# Mutating a nanobody against TnsA

The target is the heteromeric transposase endonuclease subunit TnsA from Gammaproteobacteria.

Target sequence: MNFLKKFRRSHVGAVDQQLLLDTLQKLGQSTINQLPAHIFKDKTNVLKGIHQVWALVAKRMIACDLYCPLTAETVIWVNQNDAFVRNI

Starting nanobody, numbered sequentially along the chain: QVQLVESGGGSVQPGESLRLSCQASGRDSNPKIVAWYRQAPGKQRELVARIIGDTRTNYGDSAWGRFTISRDNTRNTVYLQMTSLNVEDTAVYYCNGANRDSVPGGKTHFYWGRGTQVTVSS

The predicted pose of the binder on its target:
């Protein structure tokens, strides 16, 4: 079972989803680890945010390079309906 | 430290072409992921094109079918070839690079150029 399948059905609340996507859009690009740290100040919410970012990748709302190992340093950007990432 | 320098901007008429260049400082710097973004006055910055490694690309909606991103590793330069320009393409174009430290536990660093102005007007 690939890494992203376990996140596909994870819930992401509408407020957190909008904050993550808006922040990523303003940054252009970020990483799995760095994006939640731009939004949340406490360690617990940053860790929840990391899980939420992976969920948004699995849902194809956030894109990344799938030909490289998926780690906390994976570079991410808002999905622009790119055919490269449509077939996760 | 990596520095990114954009060039090739200028004023052109609708229907004309331009090629933008993004050159990384120092030949030991080679950001794996390089993207072109643009920002028109009063608008949000938007993706134009991204190249990942040597050959993998993706494009923003505004660039579809008209723009091509490419890389020349011998010059440490990423190009954006723009054709069929129209007034809606008027913006500052920014180059953005991402690279990871090679040390254990290394972080990813992001670099922005200062931008190059493209103006399309009759």
């Amino acid at each position: 079972m690939n890494f992203l399948k376990k996140f596909r059905r994870s819930h992401v609340g509408a407020v957190d989803q909008q904050l993550l996507l808006d922040t990523l859009q303003k940054l252009g690009q970020s990483t799995i680890n760095q994006l939640p740290a731009h939004i949340f100040k406490d360690k617990t919410n940053v860790l929840k945010g990391i899980h939420q970012v992976w969920a948004l990748v699995a849902k194809r709302m956030i894109a990344c390079d799938l030909y490289c190992p998926l780690t906390a340093e994976t570079v991410i950007w808002v999905n622009q309906n790119d055919a490269f990432v449509r077939n996760i | 430290q990596v520095q990114l320098v954009e060039s090739g901007g200028g004023s052109v008429q609708p229907g004309e072409s331009l090629r933008l260049s993004c050159q990384a400082s120092g030949r030991d710097s080679n950001p794996k992921i390089v993207a072109w973004y643009r920002q028109a006055p009063g608008k949000q910055r938007e993706l134009v094109a991204r190249i990942i490694g040597d050959t993998r690309t993706n494009y923003g909606d505004s660039a579809w079918g008209r723009f091509t991103i490419s890389r020349d590793n011998t010059r440490n330069t990423v190009y954006l070839q723009m054709t069929s320009l129209n007034v809606e393409d008027t913006a500052v174009y920014y180059c953005n690079g991402a690279n990871r430290d090679s040390v254990p536990g290394g972080k990813t660093h992001f670099y922005w150029g200062r931008g190059t102005q493209v103006t399309v007007s009759s």

All structures and effects on binding here are computed estimates, not measured results.

## Around target Asp65 and Trp77

With K32H+R56Y+N58V, the binder is expected to bind far less tightly. Lys32 in CDR1 and Arg56 in CDR2 both start out salt-bridged to target Asp65, while Asn58 grazes target Trp77. The mutant has no reliable placement on the target, plausibly because it removes both positive charges facing that acid.

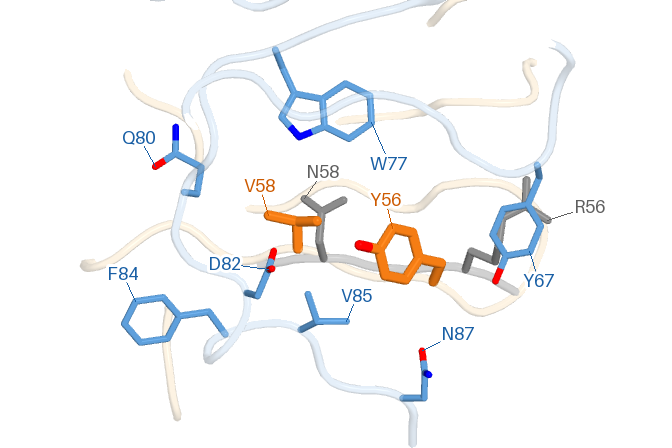
R56Y and N58V near target Tyr67, Trp77 and Gln80, with old side chains gray, new ones orange and target residues blue. Each close-up shows one of several predicted models, with close polar atoms joined by dashes; some don't hold up in repeat predictions, and the text doesn't count them.

Basically, I33L+I52L+R100Y pushes predicted binding downward. Ile33 rests on target Val75, Ile52 on target Asp65 and Trp77, and CDR3's Arg100 on target Glu73. Leucine branches differently and tyrosine drops a charge beside an acid, but the new arrangement is too uncertain to say which matters.

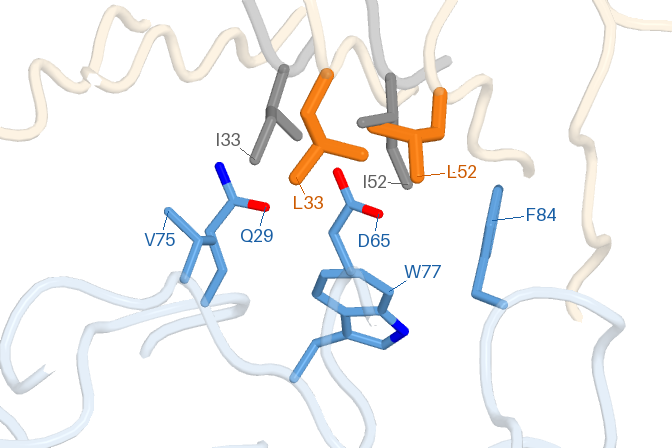
I52L and I33L beside target Asp65, Val75 and Trp77.

With R50M+N58K, the modelled binder holds the target about as firmly, and the starting design stays. In CDR2, Met50 keeps arginine's packing against target Gln29 and Trp77 but loses the hydrogen bond to Gln29. Lys58 now leans on that tryptophan, while framework Arg45 loses its bond to the backbone of target Lys26. Position 50 may not need a charge.

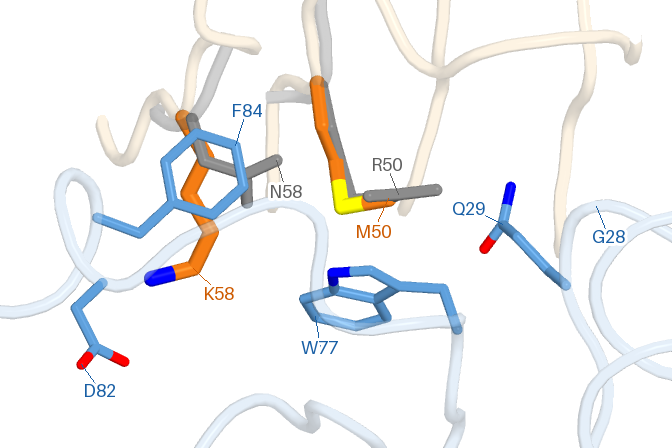
R50M and N58K near target Gly28, Gln29 and Trp77.

## CDR3 and the neighbouring loops

The predicted effect of N58Y+F110E on affinity is strongly detrimental. Phe110 in CDR3 lies across target Gln29, Ser30, Thr31 and Val75. No dependable complex emerges for the mutant. Burying a carboxylate in place of that ring is probably costly, though the bulkier Tyr58 could contribute.

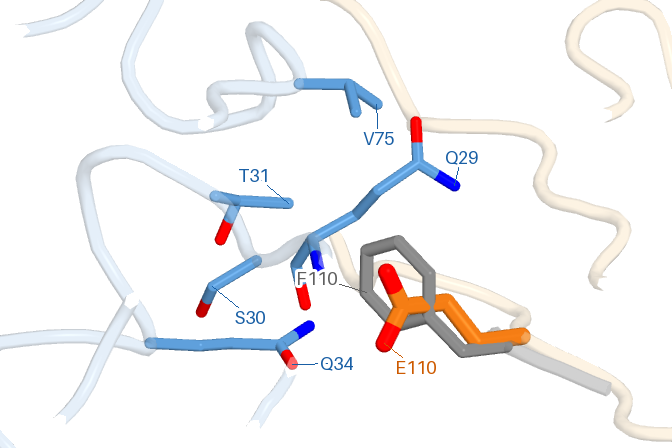
F110E overlaid on the earlier pose, with target Gln29, Ser30, Thr31 and Val75.

The binder with R100K is a comparable hit to the running best in the prediction, and is not kept. Lysine lies against target Glu73 as arginine does, although Arg50 loses its packing on target Gln29. Either long, positive side chain seems adequate here.

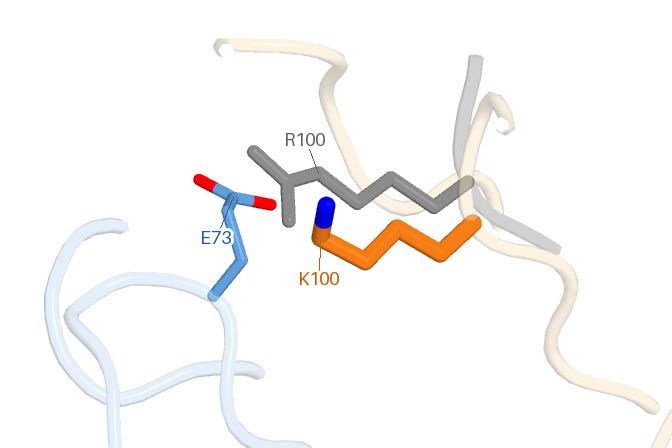
R100K next to target Glu73.

With R56L+G106T, the binder is expected to bind less tightly. Leu56 cannot reproduce arginine's salt bridge to target Asp65, and threonine may restrict CDR3 where Gly106 skims target Glu73. With the new contacts unresolved, either could be responsible.

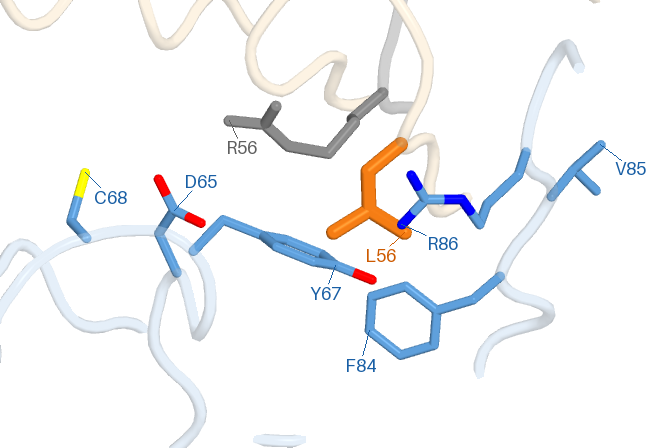
R56L near target Asp65, Tyr67 and Cys68.

Basically, A98Y+G106H+T108Y sends computed binding sharply downward. Thr108 sits against target Thr31 and hydrogen-bonds with target Gln34 and Glu73, while Ala98 and Gly106 only brush the surface. The mutant finds no convincing fit, so three larger side chains may be crowding this part of CDR3.

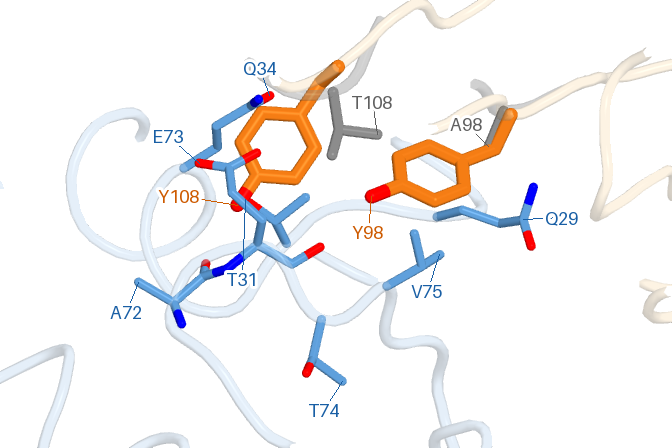
T108Y and A98Y overlaid on the earlier pose, with target Thr31, Gln34, Glu73 and Val75.

With K32S+R56E+T108K, the binder is predicted to hold the target far less firmly. Both salt bridge partners of target Asp65 go, and Glu56 probably repels it. Thr108's small hydroxyl side chain also gives way to a long lysine. No trustworthy structure is available to separate these effects.

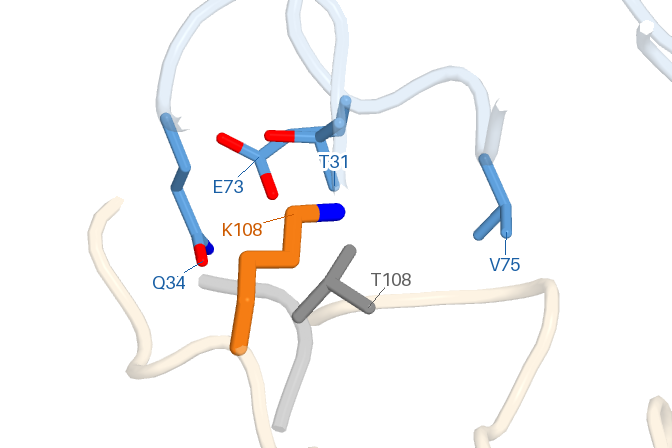
T108K overlaid on the earlier pose, with target Thr31, Gln34 and Glu73.

The expected effect of A35Y+N58S on affinity is severely detrimental. Ala35, at the end of CDR1, has only a glancing contact with target Gln29, as Asn58 does with target Trp77. Light contact need not mean spare room, and tyrosine may not fit, though the mutant's geometry is unclear.

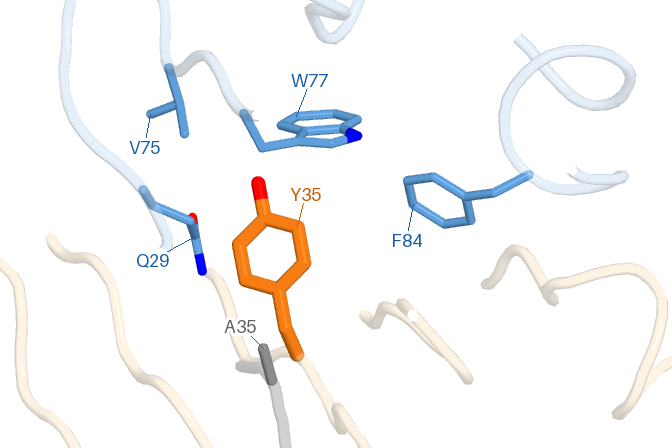
A35Y near target Gln29, Val75 and Trp77.

The binder with T108E is a weaker predicted hit than the running best. This isolates position 108. The binding mode becomes uncertain, but exchanging a hydroxyl that bonds to target Glu73 for another negative charge is a likely cause.

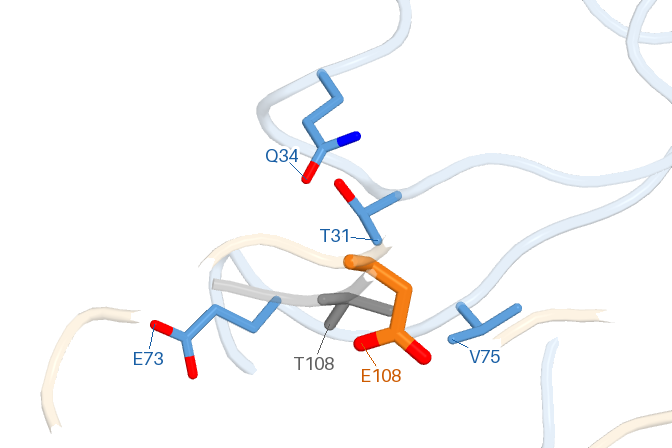
T108E beside target Thr31, Gln34 and Glu73.

## CDR1 and CDR2, from target Asp65 to Gln29

With K32R, the binder is expected to bind more tightly, and this becomes the running best. Arg32 keeps the salt bridge to target Asp65 and also reaches target Cys68, presumably thanks to its longer, broader side chain. Elsewhere, Arg100 gains hydrogen bonds to the target's Thr74 and Pro69 backbone. Arg50 loses packing on target Gln29, and Thr108 loses its backbone bond to target Gln34.

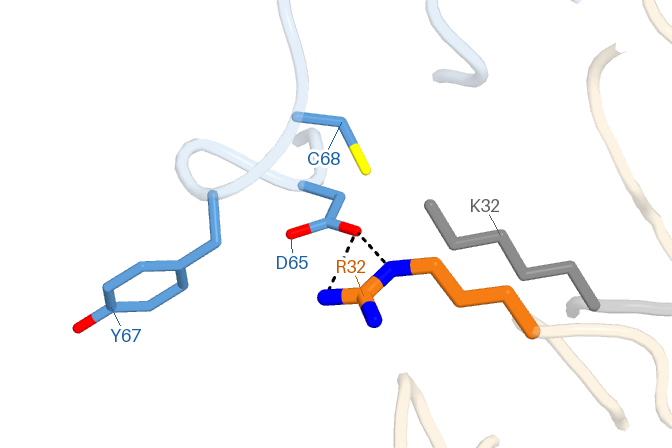
K32R with target Asp65, Tyr67 and Cys68.

Basically, adding I52V+R56P pushes predicted binding upward, and both are carried forward. Val52 still covers target Asp65 and Trp77, but Pro56 gives up the salt bridge and has no lasting contact. Arg32 moves from target Cys68 onto Tyr67, which Arg56 used to touch, and Asn58 gains hydrogen bonds to the target's Trp77 and Val78 backbone. These gains may outweigh the losses, which include contacts from binder Leu47 and Thr108. Arg56 looks dispensable, at least with Arg32 present.

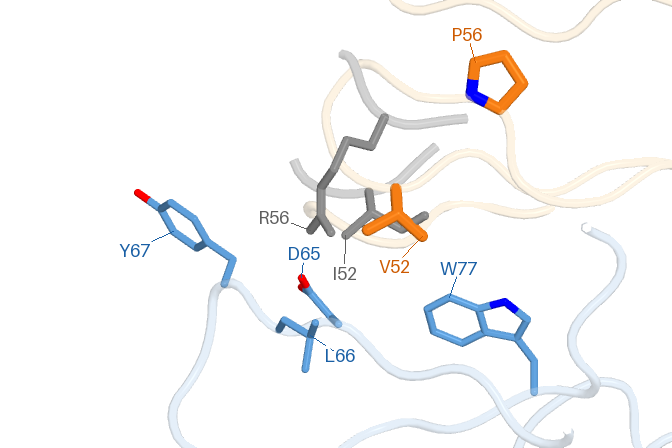
I52V and R56P near target Asp65, Tyr67 and Trp77.

With R50H+F110H, the modelled binder holds the target less firmly. His50 retains arginine's contacts with target Gln29 and Trp77 but not its bond to the target's Gly28 backbone. His110 loses nearly all of phenylalanine's packing, and the binder shifts position. That lost packing is the likelier cause, although neither mutation is isolated.

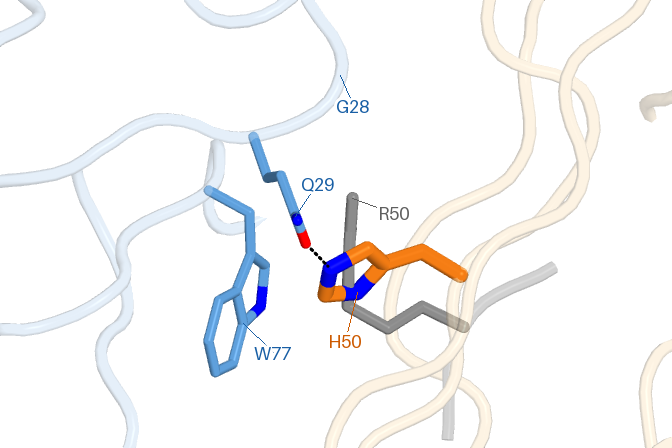
R50H beside target Gly28, Gln29 and Trp77.

The computed effect of R50G+D54E on affinity is beneficial, giving a new running best. Gly50 surrenders almost all of arginine's contacts, and CDR2 position 54 makes no stable contact before or after. Framework Tyr37 gains hydrogen bonds to the backbone of target Leu27 and Gln29, while Ile33 replaces Val52 against target Asp65. Removing arginine may let this face settle differently, but the contacts only partly explain the gain.

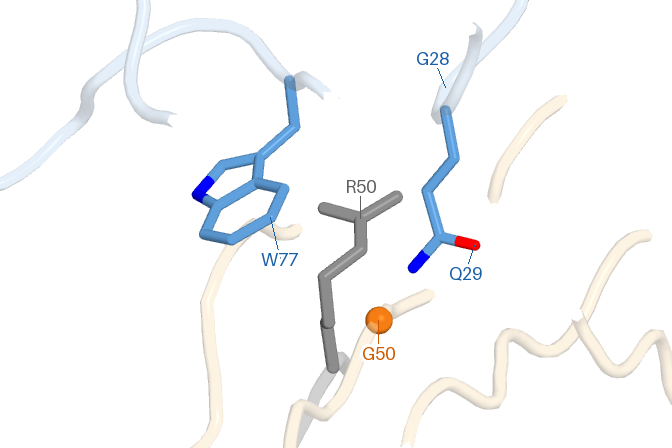
R50G beside target Gly28, Gln29 and Trp77.

The binder with V34M+G50I+A98S is a stronger predicted hit than the running best, and replaces it. Ile50 restores packing on target Gln29 and Trp77 without a charge, and Tyr37 adds a hydrogen bond to that glutamine. Met34 in CDR1 loses valine's faint contact with target Gln29, and Ser98, like alanine, just grazes target Val75. Ile50 is the natural explanation, but the three come together.

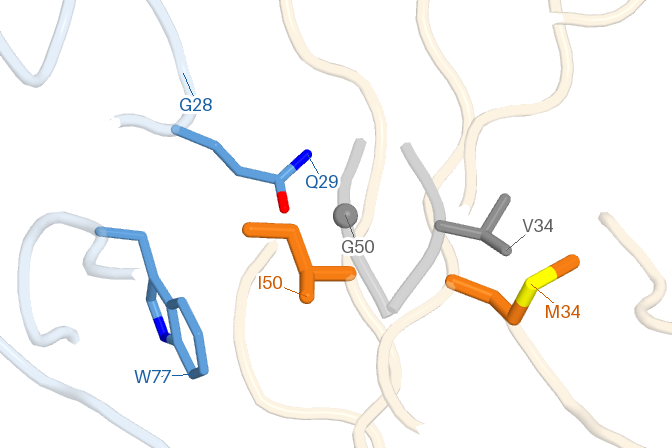
G50I and V34M with target Gly28, Gln29 and Trp77.

## The target's acidic residues, Asp65 and Glu73

With R32N+T57I, the binder is expected to bind far less tightly. Short, neutral asparagine cannot replace Arg32's salt bridge to target Asp65 and probably misses target Tyr67 too. Thr57 in CDR2 only skirts target Trp77 and Gln80, so suspicion falls on position 32, though the mutant cannot be placed reliably.

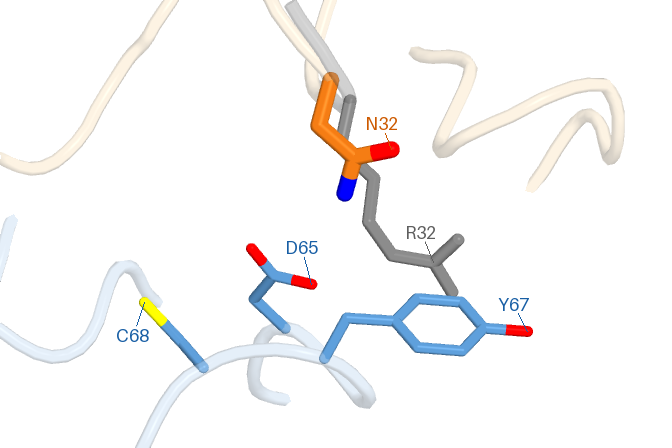
R32N with target Asp65, Tyr67 and Cys68.

Basically, T108V pushes predicted binding downward. Valine has nearly threonine's shape, with a methyl in place of the hydroxyl. It touches target Glu73 and keeps its own backbone bond to it, but loses the hydrogen bond to that residue's backbone and the packing on target Thr31. The hydroxyl therefore appears to matter.

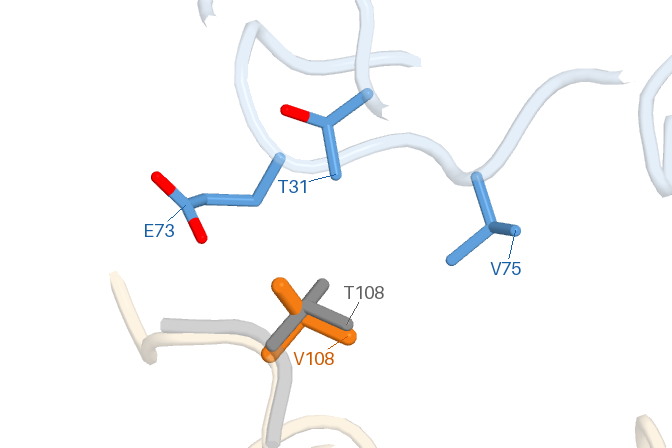
T108V beside target Thr31, Glu73 and Val75.

## The whole interface

The best design overall carries K32R+V34M+R50I+I52V+D54E+R56P+A98S and is predicted to bind far better than the start.

Final sequence: QVQLVESGGGSVQPGESLRLSCQASGRDSNPRIMAWYRQAPGKQRELVAIIVGETPTNYGDSAWGRFTISRDNTRNTVYLQMTSLNVEDTAVYYCNGSNRDSVPGGKTHFYWGRGTQVTVSS

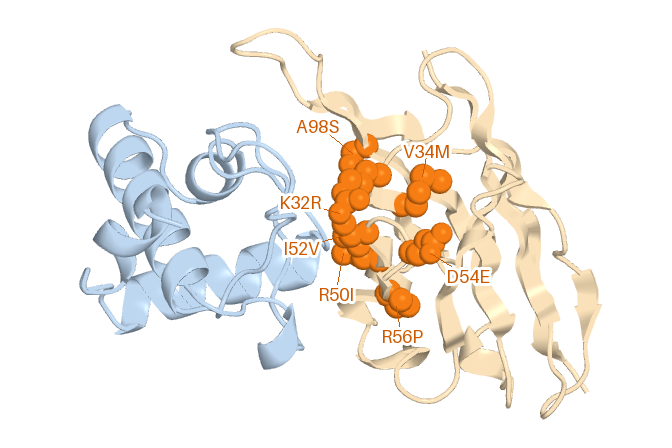
The final complex, with the target pale blue, the binder pale orange and side chains that differ from the start as orange spheres.

The predictions favor a long positive side chain at binder position 32, preferably arginine, facing target Asp65 and Tyr67. Over target Trp77 they favor compact nonpolar residues, Ile50 and Val52, with Ile33 nearby on target Val75, although these preferences come from combined mutations.

In CDR3, they favor Thr108 for hydrogen bonding to target Glu73, arginine or lysine at 100 beside the same acid, and Phe110 across target Gln29, Thr31 and Val75. Polar side chains complete the modelled interface: Tyr37 and Asn96 bond to target Gln29, and Asn58 to the target's Gln80 and Val78 backbone.

By the same predictions, avoid removing the charge at binder position 32, replacing Thr108 with charged, bulky or purely nonpolar residues, or making 110 polar. More tentatively, keep large aromatic rings out of positions 35 and 98.